# Binder substitutions against a Sigma-70-like protein

The target is a Sigma-70-like protein from Pseudonocardia.

Target sequence: MGERVESACELAAQMSEQIIAVMRGVEDPAERHRLIGEVLAENSGVVSELAGLIRESVQAMKDEQGMSYGRIAAELGLSRSRAQQLYDGTR

Starting minibinder: SREEERQALLDAIAFTKGLIRQLKPDIRIFQRILRKYARQRLTRKQERQSAQIHEIIPRGKAMVPILQELVAELEAALRAVEAQ

Backbone model:
């Protein structure tokens, strides 16, 4: 189960890296701007919404429930450092 | 507790569905790039990029049903918890 998720995350990272490489190679600035806009529109809405919801949960657990970052990480299936990054807003 | 386990399964399902929603738009973007490249003369760099994209697309398409199966497994686990 965890291996399938890890493979999917690695593939998603490879796809994102390749998309960025293609965008950097587009010489016409207007075309590059349009293509980047399409990528951001397709991904930024979902990513921004999910990140916001996760951050809200971490903030409530820390501020309202008084949980340590270690306990928050355990509850959400994250690393401790990732829970702290989400609380601090550094991603 | 049972409620905590239920919530963890719901979070895992949402995360996995999020990966599927990330992969599909990227596949569509690559397909658009390839259609653009098919209409033009390519530089050597663009030829290499095209080859890499042709290799990536089938991997992305194959991963989608793998993740859909994982969602089904997690949903079955959720039903088992709810039946307790």
């Amino acid at each position: 189960m965890g291996e399938r998720v890890e493979s999917a995350c690695e593939l998603a990272a490879q796809m994102s890296e390749q998309i960025i490489a293609v965008m950097r190679g587009v010489e016409d600035p207007a075309e590059r701007h349009r293509l980047i806009g399409e990528v951001l529109a397709e991904n930024s809405g979902v990513v921004s919404e999910l990140a916001g919801l996760i951050r809200e949960s971490v903030q409530a657990m820390k501020d309202e429930q008084g949980m340590s970052y270690g306990r928050i990480a355990a509850e959400l299936g994250l690393s401790r450092s990732r829970a702290q990054q989400l609380y601090d807003g550094t991603r | 507790s049972r409620e905590e386990e239920r919530q963890a399964l719901l979070d895992a399902i949402a995360f996995t569905k999020g990966l599927i929603r990330q992969l599909k738009p990227d596949i569509r973007i690559f397909q658009r790039i390839l259609r653009k490249y098919a209409r033009q003369r390519l530089t050597r760099k663009q030829e290499r990029q095209s080859a890499q994209i042709h290799e990536i697309i089938p991997r992305g398409k194959a991963m989608v049903p793998i993740l859909q199966e994982l969602v089904a497994e997690l949903e079955a686990a959720l039903r088992a918890v709810e039946a307790q």

All structures and binding changes here are computed rather than measured, reflecting how a structure prediction model rates each variant's interface.

## 1. M63->G

With M63->G in its second helix, the minibinder is a far poorer predicted binder, so the starting design remains the incumbent, the best so far. Methionine lies against target S7, A8 and L11, whereas the glycine variant cannot be placed with confidence. Glycine removes that packing surface and may also loosen the helix.

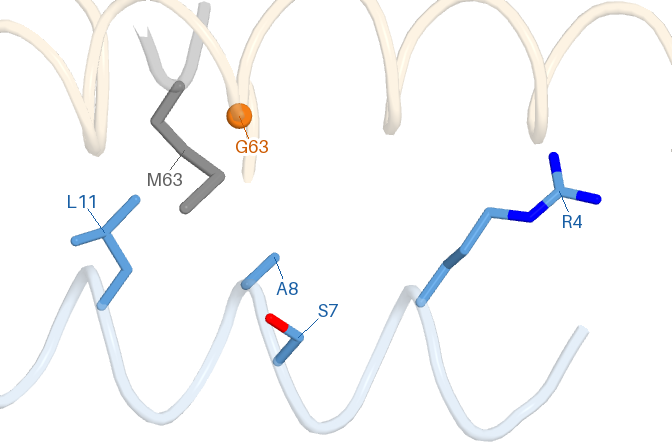
M63->G near target R4, S7, A8 and L11, with the old side chain gray, the new residue orange and the target's residues blue. These views use one predicted model apiece and draw its polar contacts as dashes; the discussion ignores those that don't recur across predictions.

## 2. F30->Y

F30->Y, in the binder's first helix, is predicted to weaken binding and is dropped. Phenylalanine nestles among target M15, Q18 and I19; with tyrosine, the docking becomes uncertain. The added hydroxyl may lack room or a hydrogen-bond partner in this largely nonpolar patch.

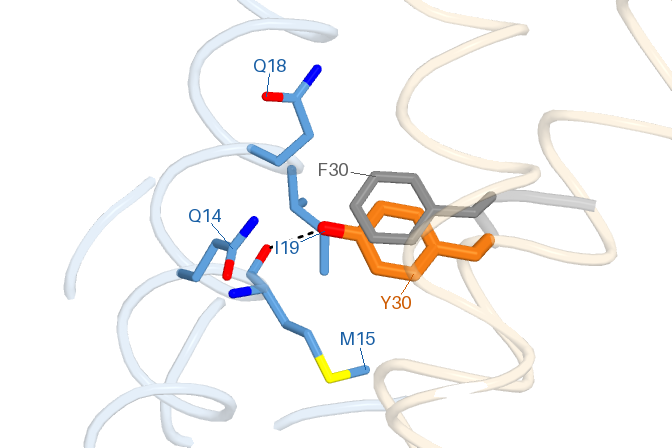
F30->Y beside target Q14, M15, Q18 and I19.

## 3. Q52->N

Predicted binding is about the same with Q52->N in the second helix, and the incumbent stays. Glutamine rests against target Q18 and hydrogen-bonds to it, while the shorter asparagine scarcely reaches it. Elsewhere, binder R21 gains a salt bridge to target E49 and binder Q22 meets target A12, which may offset the loss.

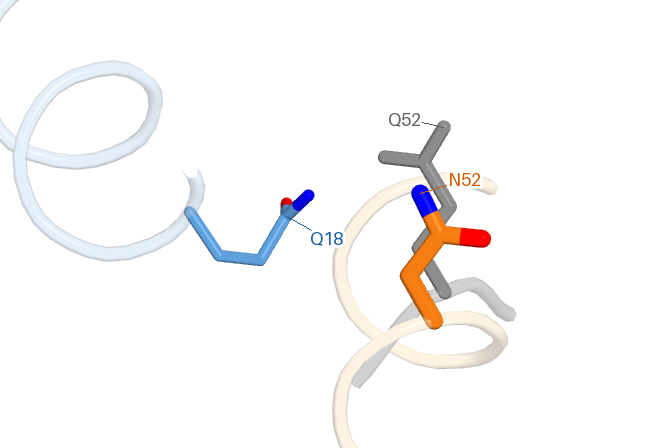
Q52->N beside target Q18.

## 4. F15->Y + L23->A

The first-helix pair F15->Y + L23->A makes predicted binding much weaker and is discarded. Binder F15 covers target V5 and C9, and binder L23 meets target A12 and M15; the variant has no reliable placement. A hydroxyl in a nonpolar patch, a gap left by alanine, or both could be responsible.

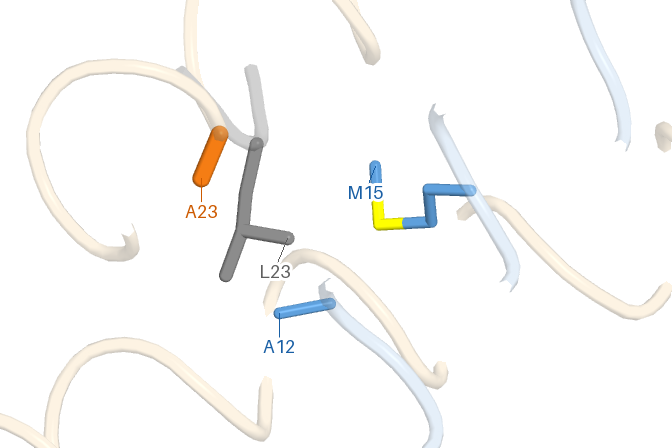
L23->A, one substitution of the pair, near target A12 and M15.

## 5. L23->I

L23->I gives a better predicted binder, which becomes the incumbent. Isoleucine touches target A12 and M15 just as leucine does, so the contacts alone do not explain the gain. Branching closer to the backbone may fit the same hydrophobic volume more snugly against the target helix.

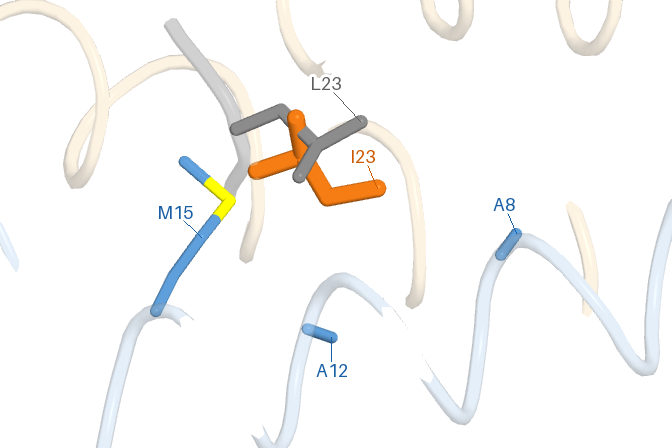
L23->I near target A8, A12 and M15.

## 6. M63->V + E73->D

Predicted binding is weaker with M63->V + E73->D, and neither second-helix substitution is kept. Valine retains methionine's contacts with target A8 and L11 but misses S7. Aspartate loses glutamate's salt bridge to target R4, and binder I66 and L70 also part from that arginine. Both new side chains are shorter, suggesting a problem of reach, though their effects cannot be separated.

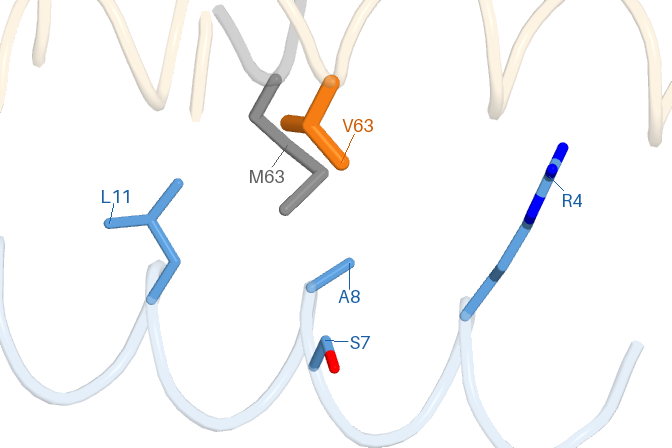
M63->V, one substitution of the pair, near target R4, S7, A8 and L11.

## 7. I33->Y

I33->Y in the first helix is predicted to weaken binding greatly, so isoleucine stays. It sits against target V22, whereas tyrosine meets target S57 and M61 in a shifted binding arrangement. The large ring probably fits the original site poorly, and the new contacts likely reflect displacement.

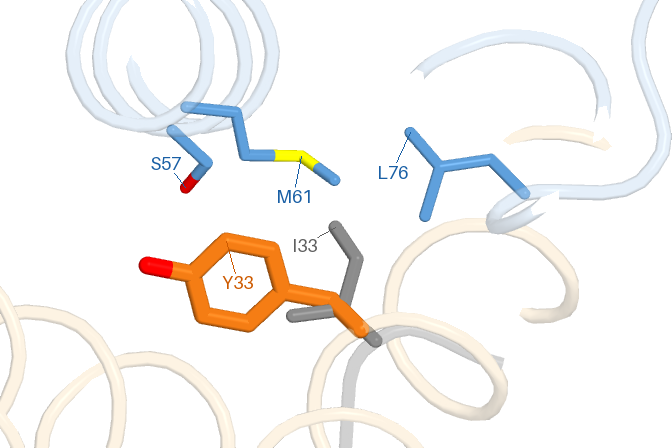
I33->Y near target S57, M61 and L76, with the old binder laid onto the new pose.

## 8. K45->S + M63->R

The variant carrying K45->S + M63->R in the second helix is a far poorer predicted binder and is set aside. In the incumbent, lysine grazes target G25 and methionine covers target S7, A8 and L11. The binder now moves: serine hydrogen-bonds to target E64, while arginine hydrogen-bonds to target S16 and leans on V46. Placing a charge in methionine's mostly nonpolar site is a plausible cause, but it is not tested alone.

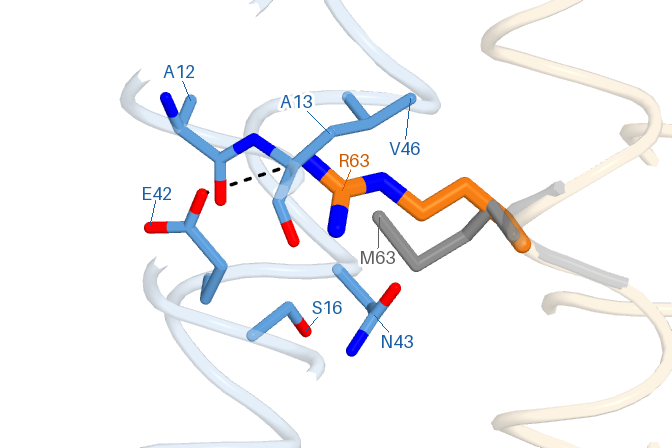
M63->R near target A12, A13, S16, E42, N43 and V46, with the old binder laid onto the new pose.

## 9. F30->L + R32->V

F30->L + R32->V leaves predicted binding essentially unchanged, and this first-helix pair is not adopted. Leucine preserves phenylalanine's contacts with target M15 and I19 but not Q18. Valine gives up arginine's salt bridge to target E42 and only brushes E38. New contacts may compensate: binder D26 hydrogen-bonds to target S16, and binder I27 and I33 reach target M15 and I19, respectively.

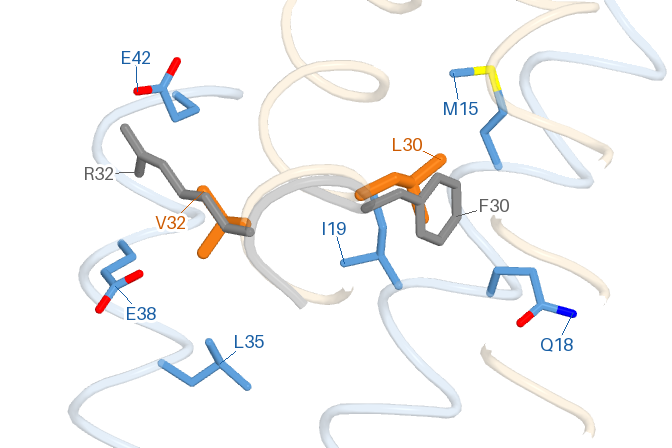
F30->L + R32->V among target M15, Q18, I19, L35, E38 and E42.

## 10. D26->I

With D26->I in the first helix, predicted binding is far weaker, and the incumbent stands. Aspartate lies against target M15 and I19 while hydrogen-bonding to N43 in a target loop. The isoleucine variant finds no convincing position. Its side chain cannot form that bond, and its branched bulk may crowd the site.

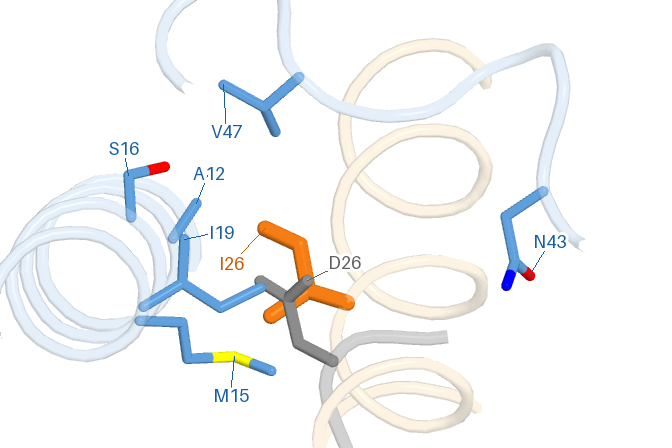
D26->I near target A12, M15, S16, I19, N43 and V47.

## 11. R32->M

R32->M is predicted to strengthen binding and joins L23->I in the new incumbent. Arginine's salt bridge to target E42 gives way to methionine packing against target L35 and E38. An exposed ion pair often contributes little because water competes for both charges. A long, flexible, nonpolar side chain may gain more by covering the leucine and the carbon stem of the glutamate.

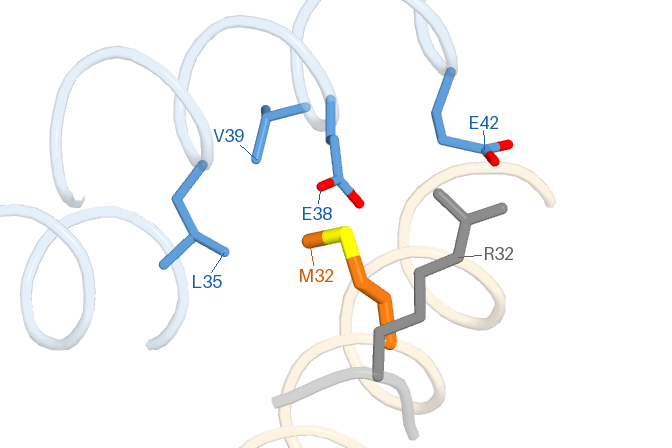
R32->M beside target L35, E38, V39 and E42.

## 12. F30->W

A much poorer predicted binder results from F30->W, which is dropped. Phenylalanine's fit against target M15, Q18 and I19 is replaced by an uncertain docking. Since tyrosine also fares poorly and leucine is tolerated in a paired variant, this site seems to have little room for anything larger than phenylalanine.

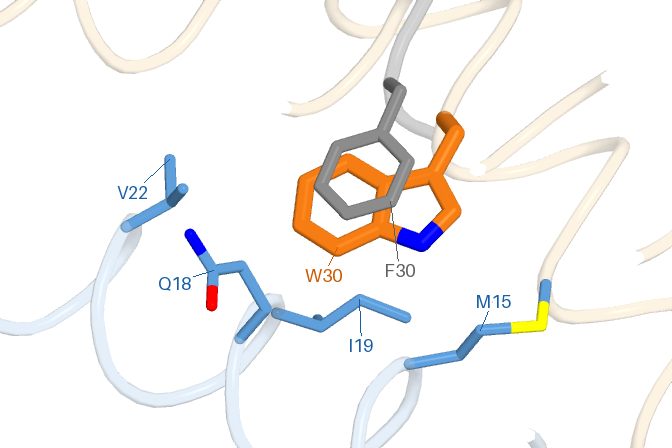
F30->W beside target M15, Q18, I19 and V22.

## 13. I33->R

Predicted binding is far weaker after I33->R, so isoleucine is again retained. It offers target V22 a compact hydrophobic partner, whereas the arginine variant yields no trustworthy complex. Together with the tyrosine result, this suggests that long side chains with polar ends suit the position poorly.

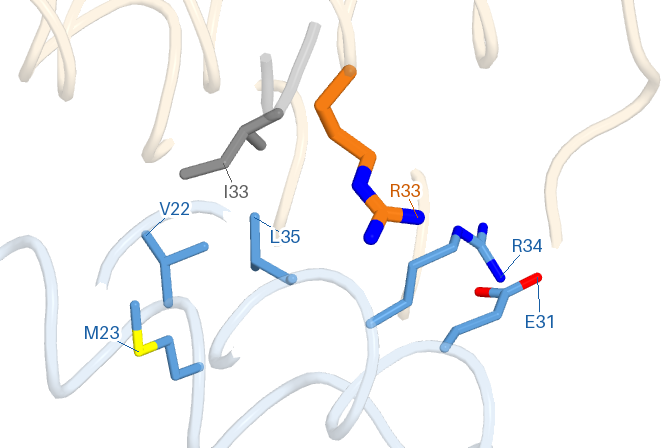
I33->R near target V22, M23, E31, R34 and L35.

## 14. Y37->F + K45->L

Y37->F + K45->L, in the first and second helices respectively, makes a better predicted binder, and both enter the incumbent. Either ring only skims target V22. Leucine lightly touches target G25, where lysine has no lasting contact in the preceding incumbent. Binder K36 also switches its salt bridge from target E31 to E38. Both substitutions make the interface rim less polar, but these modest contact changes do not clearly explain the gain, and neither can be credited alone.

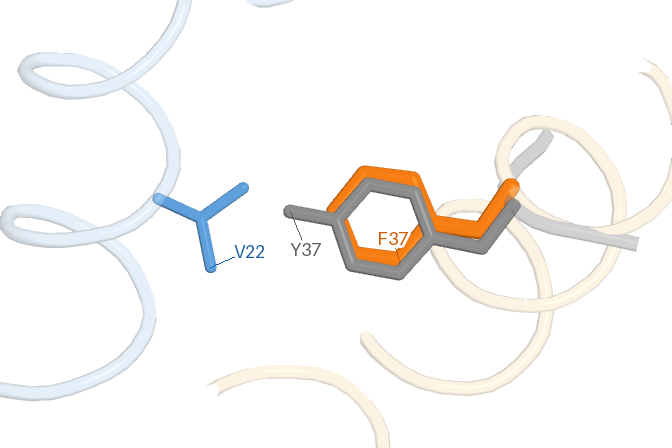
Y37->F, one substitution of the pair, beside target V22.

## 15. D11->E

D11->E in the first helix makes no appreciable difference to predicted binding and is not kept. Neither acid makes a persistent contact with the target, so a longer side chain of the same charge probably matters little. Binder P25 loses contact with target N43 at no evident cost.

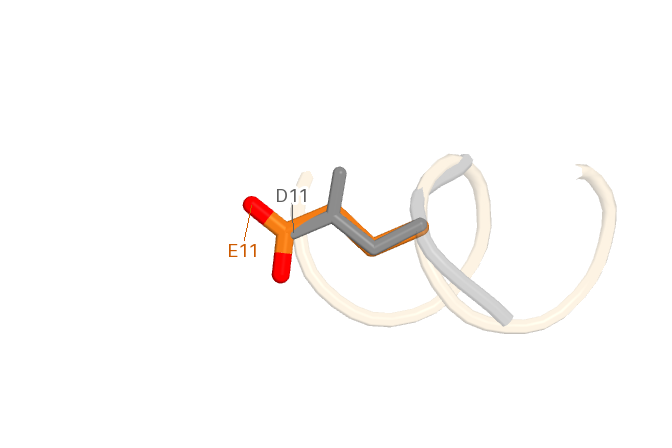
D11->E, with no target residue close enough to be drawn.

## 16. R59->Q

Predicted binding holds about level with R59->Q in the second helix, and arginine stays. Glutamine maintains the packing against target L11 but loses the hydrogen bond to target Q14. That bond appears dispensable, and the carbon stem of either side chain can cover the leucine.

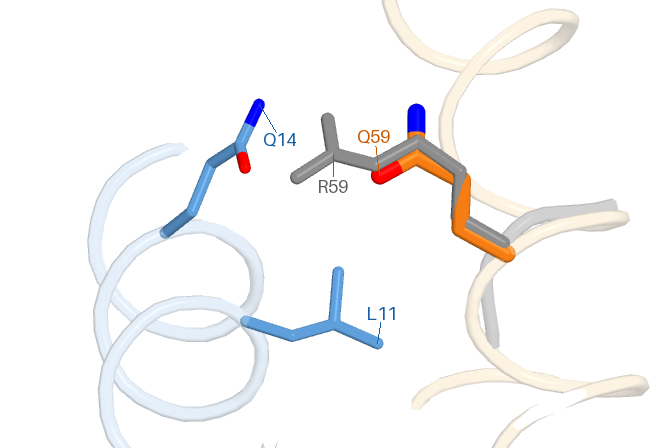
R59->Q beside target L11 and Q14.

## 17. D26->N

D26->N gives a comparable predicted binder and is not carried forward. Asparagine still meets target M15 and I19 but lacks the hydrogen bond to N43. Binder Q22 trades its hydrogen bond to target S16 for packing against A12, binder I33 reaches target M23, and binder K36 approaches the like-charged target R34. Set beside isoleucine, this result suggests that a small polar shape matters more than the charge or that particular bond to target N43.

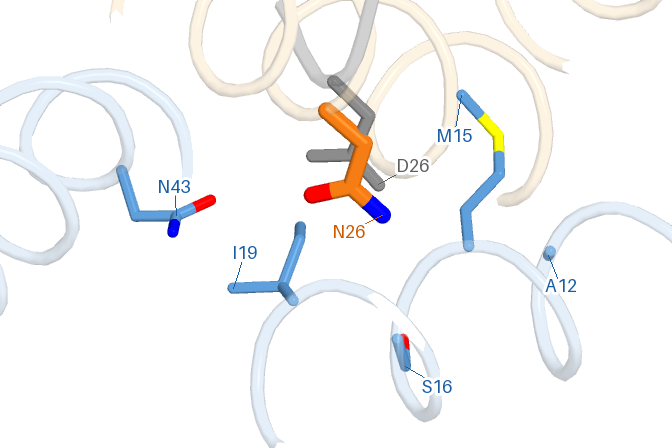
D26->N near target A12, M15, S16, I19 and N43.

## 18. I29->V

I29->V in the first helix is roughly neutral for predicted binding, leaving the incumbent in place. Valine, a carbon smaller, keeps isoleucine's contacts with target I19 and V39 and loses E42. The hydrophobic partners are probably the ones that count.

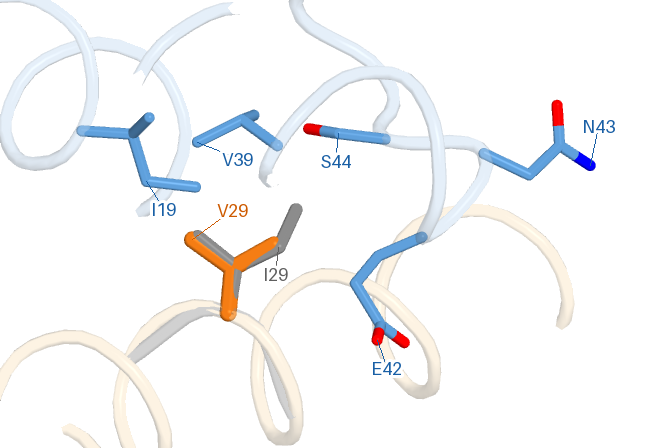
I29->V near target I19, V39, E42, N43 and S44.

## What this target wants from a binder

The best design in the series carries L23->I + R32->M + Y37->F + K45->L. It is a far better predicted binder than the start, and its interface is modelled with confidence.

Final sequence: SREEERQALLDAIAFTKGLIRQIKPDIRIFQMILRKFARQRLTRLQERQSAQIHEIIPRGKAMVPILQELVAELEAALRAVEAQ

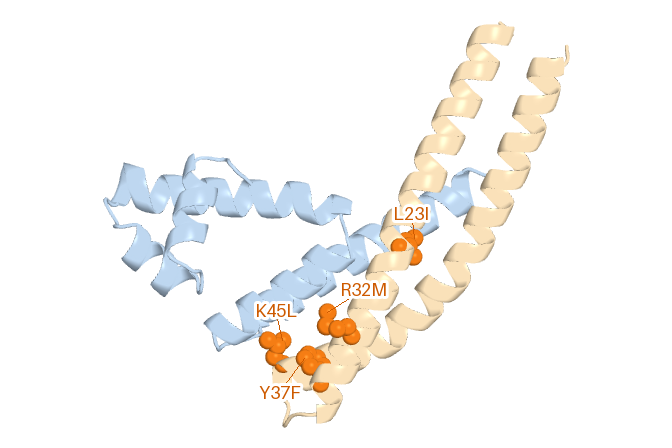
The whole final complex, with the target pale blue, the binder pale orange and the side chains that differ from the start as orange spheres.

The predictions favor a closely fitted hydrophobic face along the target helix running from R4 to V22. On the binder's first helix, that means isoleucine at 23 against target A12 and M15, a nonpolar residue no larger than phenylalanine at 30 against target M15 and I19, and compact isoleucine at 33 against target V22. Binder position 29 accepts isoleucine or valine, while 26 suits a small polar residue, aspartate or asparagine. On the second helix, methionine at 63 spans target S7, A8 and L11, and every variant replacing it is a poorer predicted binder.

Toward the rim, the predictions favor methionine at binder position 32, against target L35 and E38, and the combination of binder F37 and L45. The hydrogen bonds from binder Q52 and R59 each appear expendable. Binder F15 and E73 are reasonable to retain, although each is changed only within a pair.

The substitutions to avoid, by these predictions, are larger rings at binder position 30, tyrosine or arginine at 33, isoleucine at 26, and removal of the side chain at 63.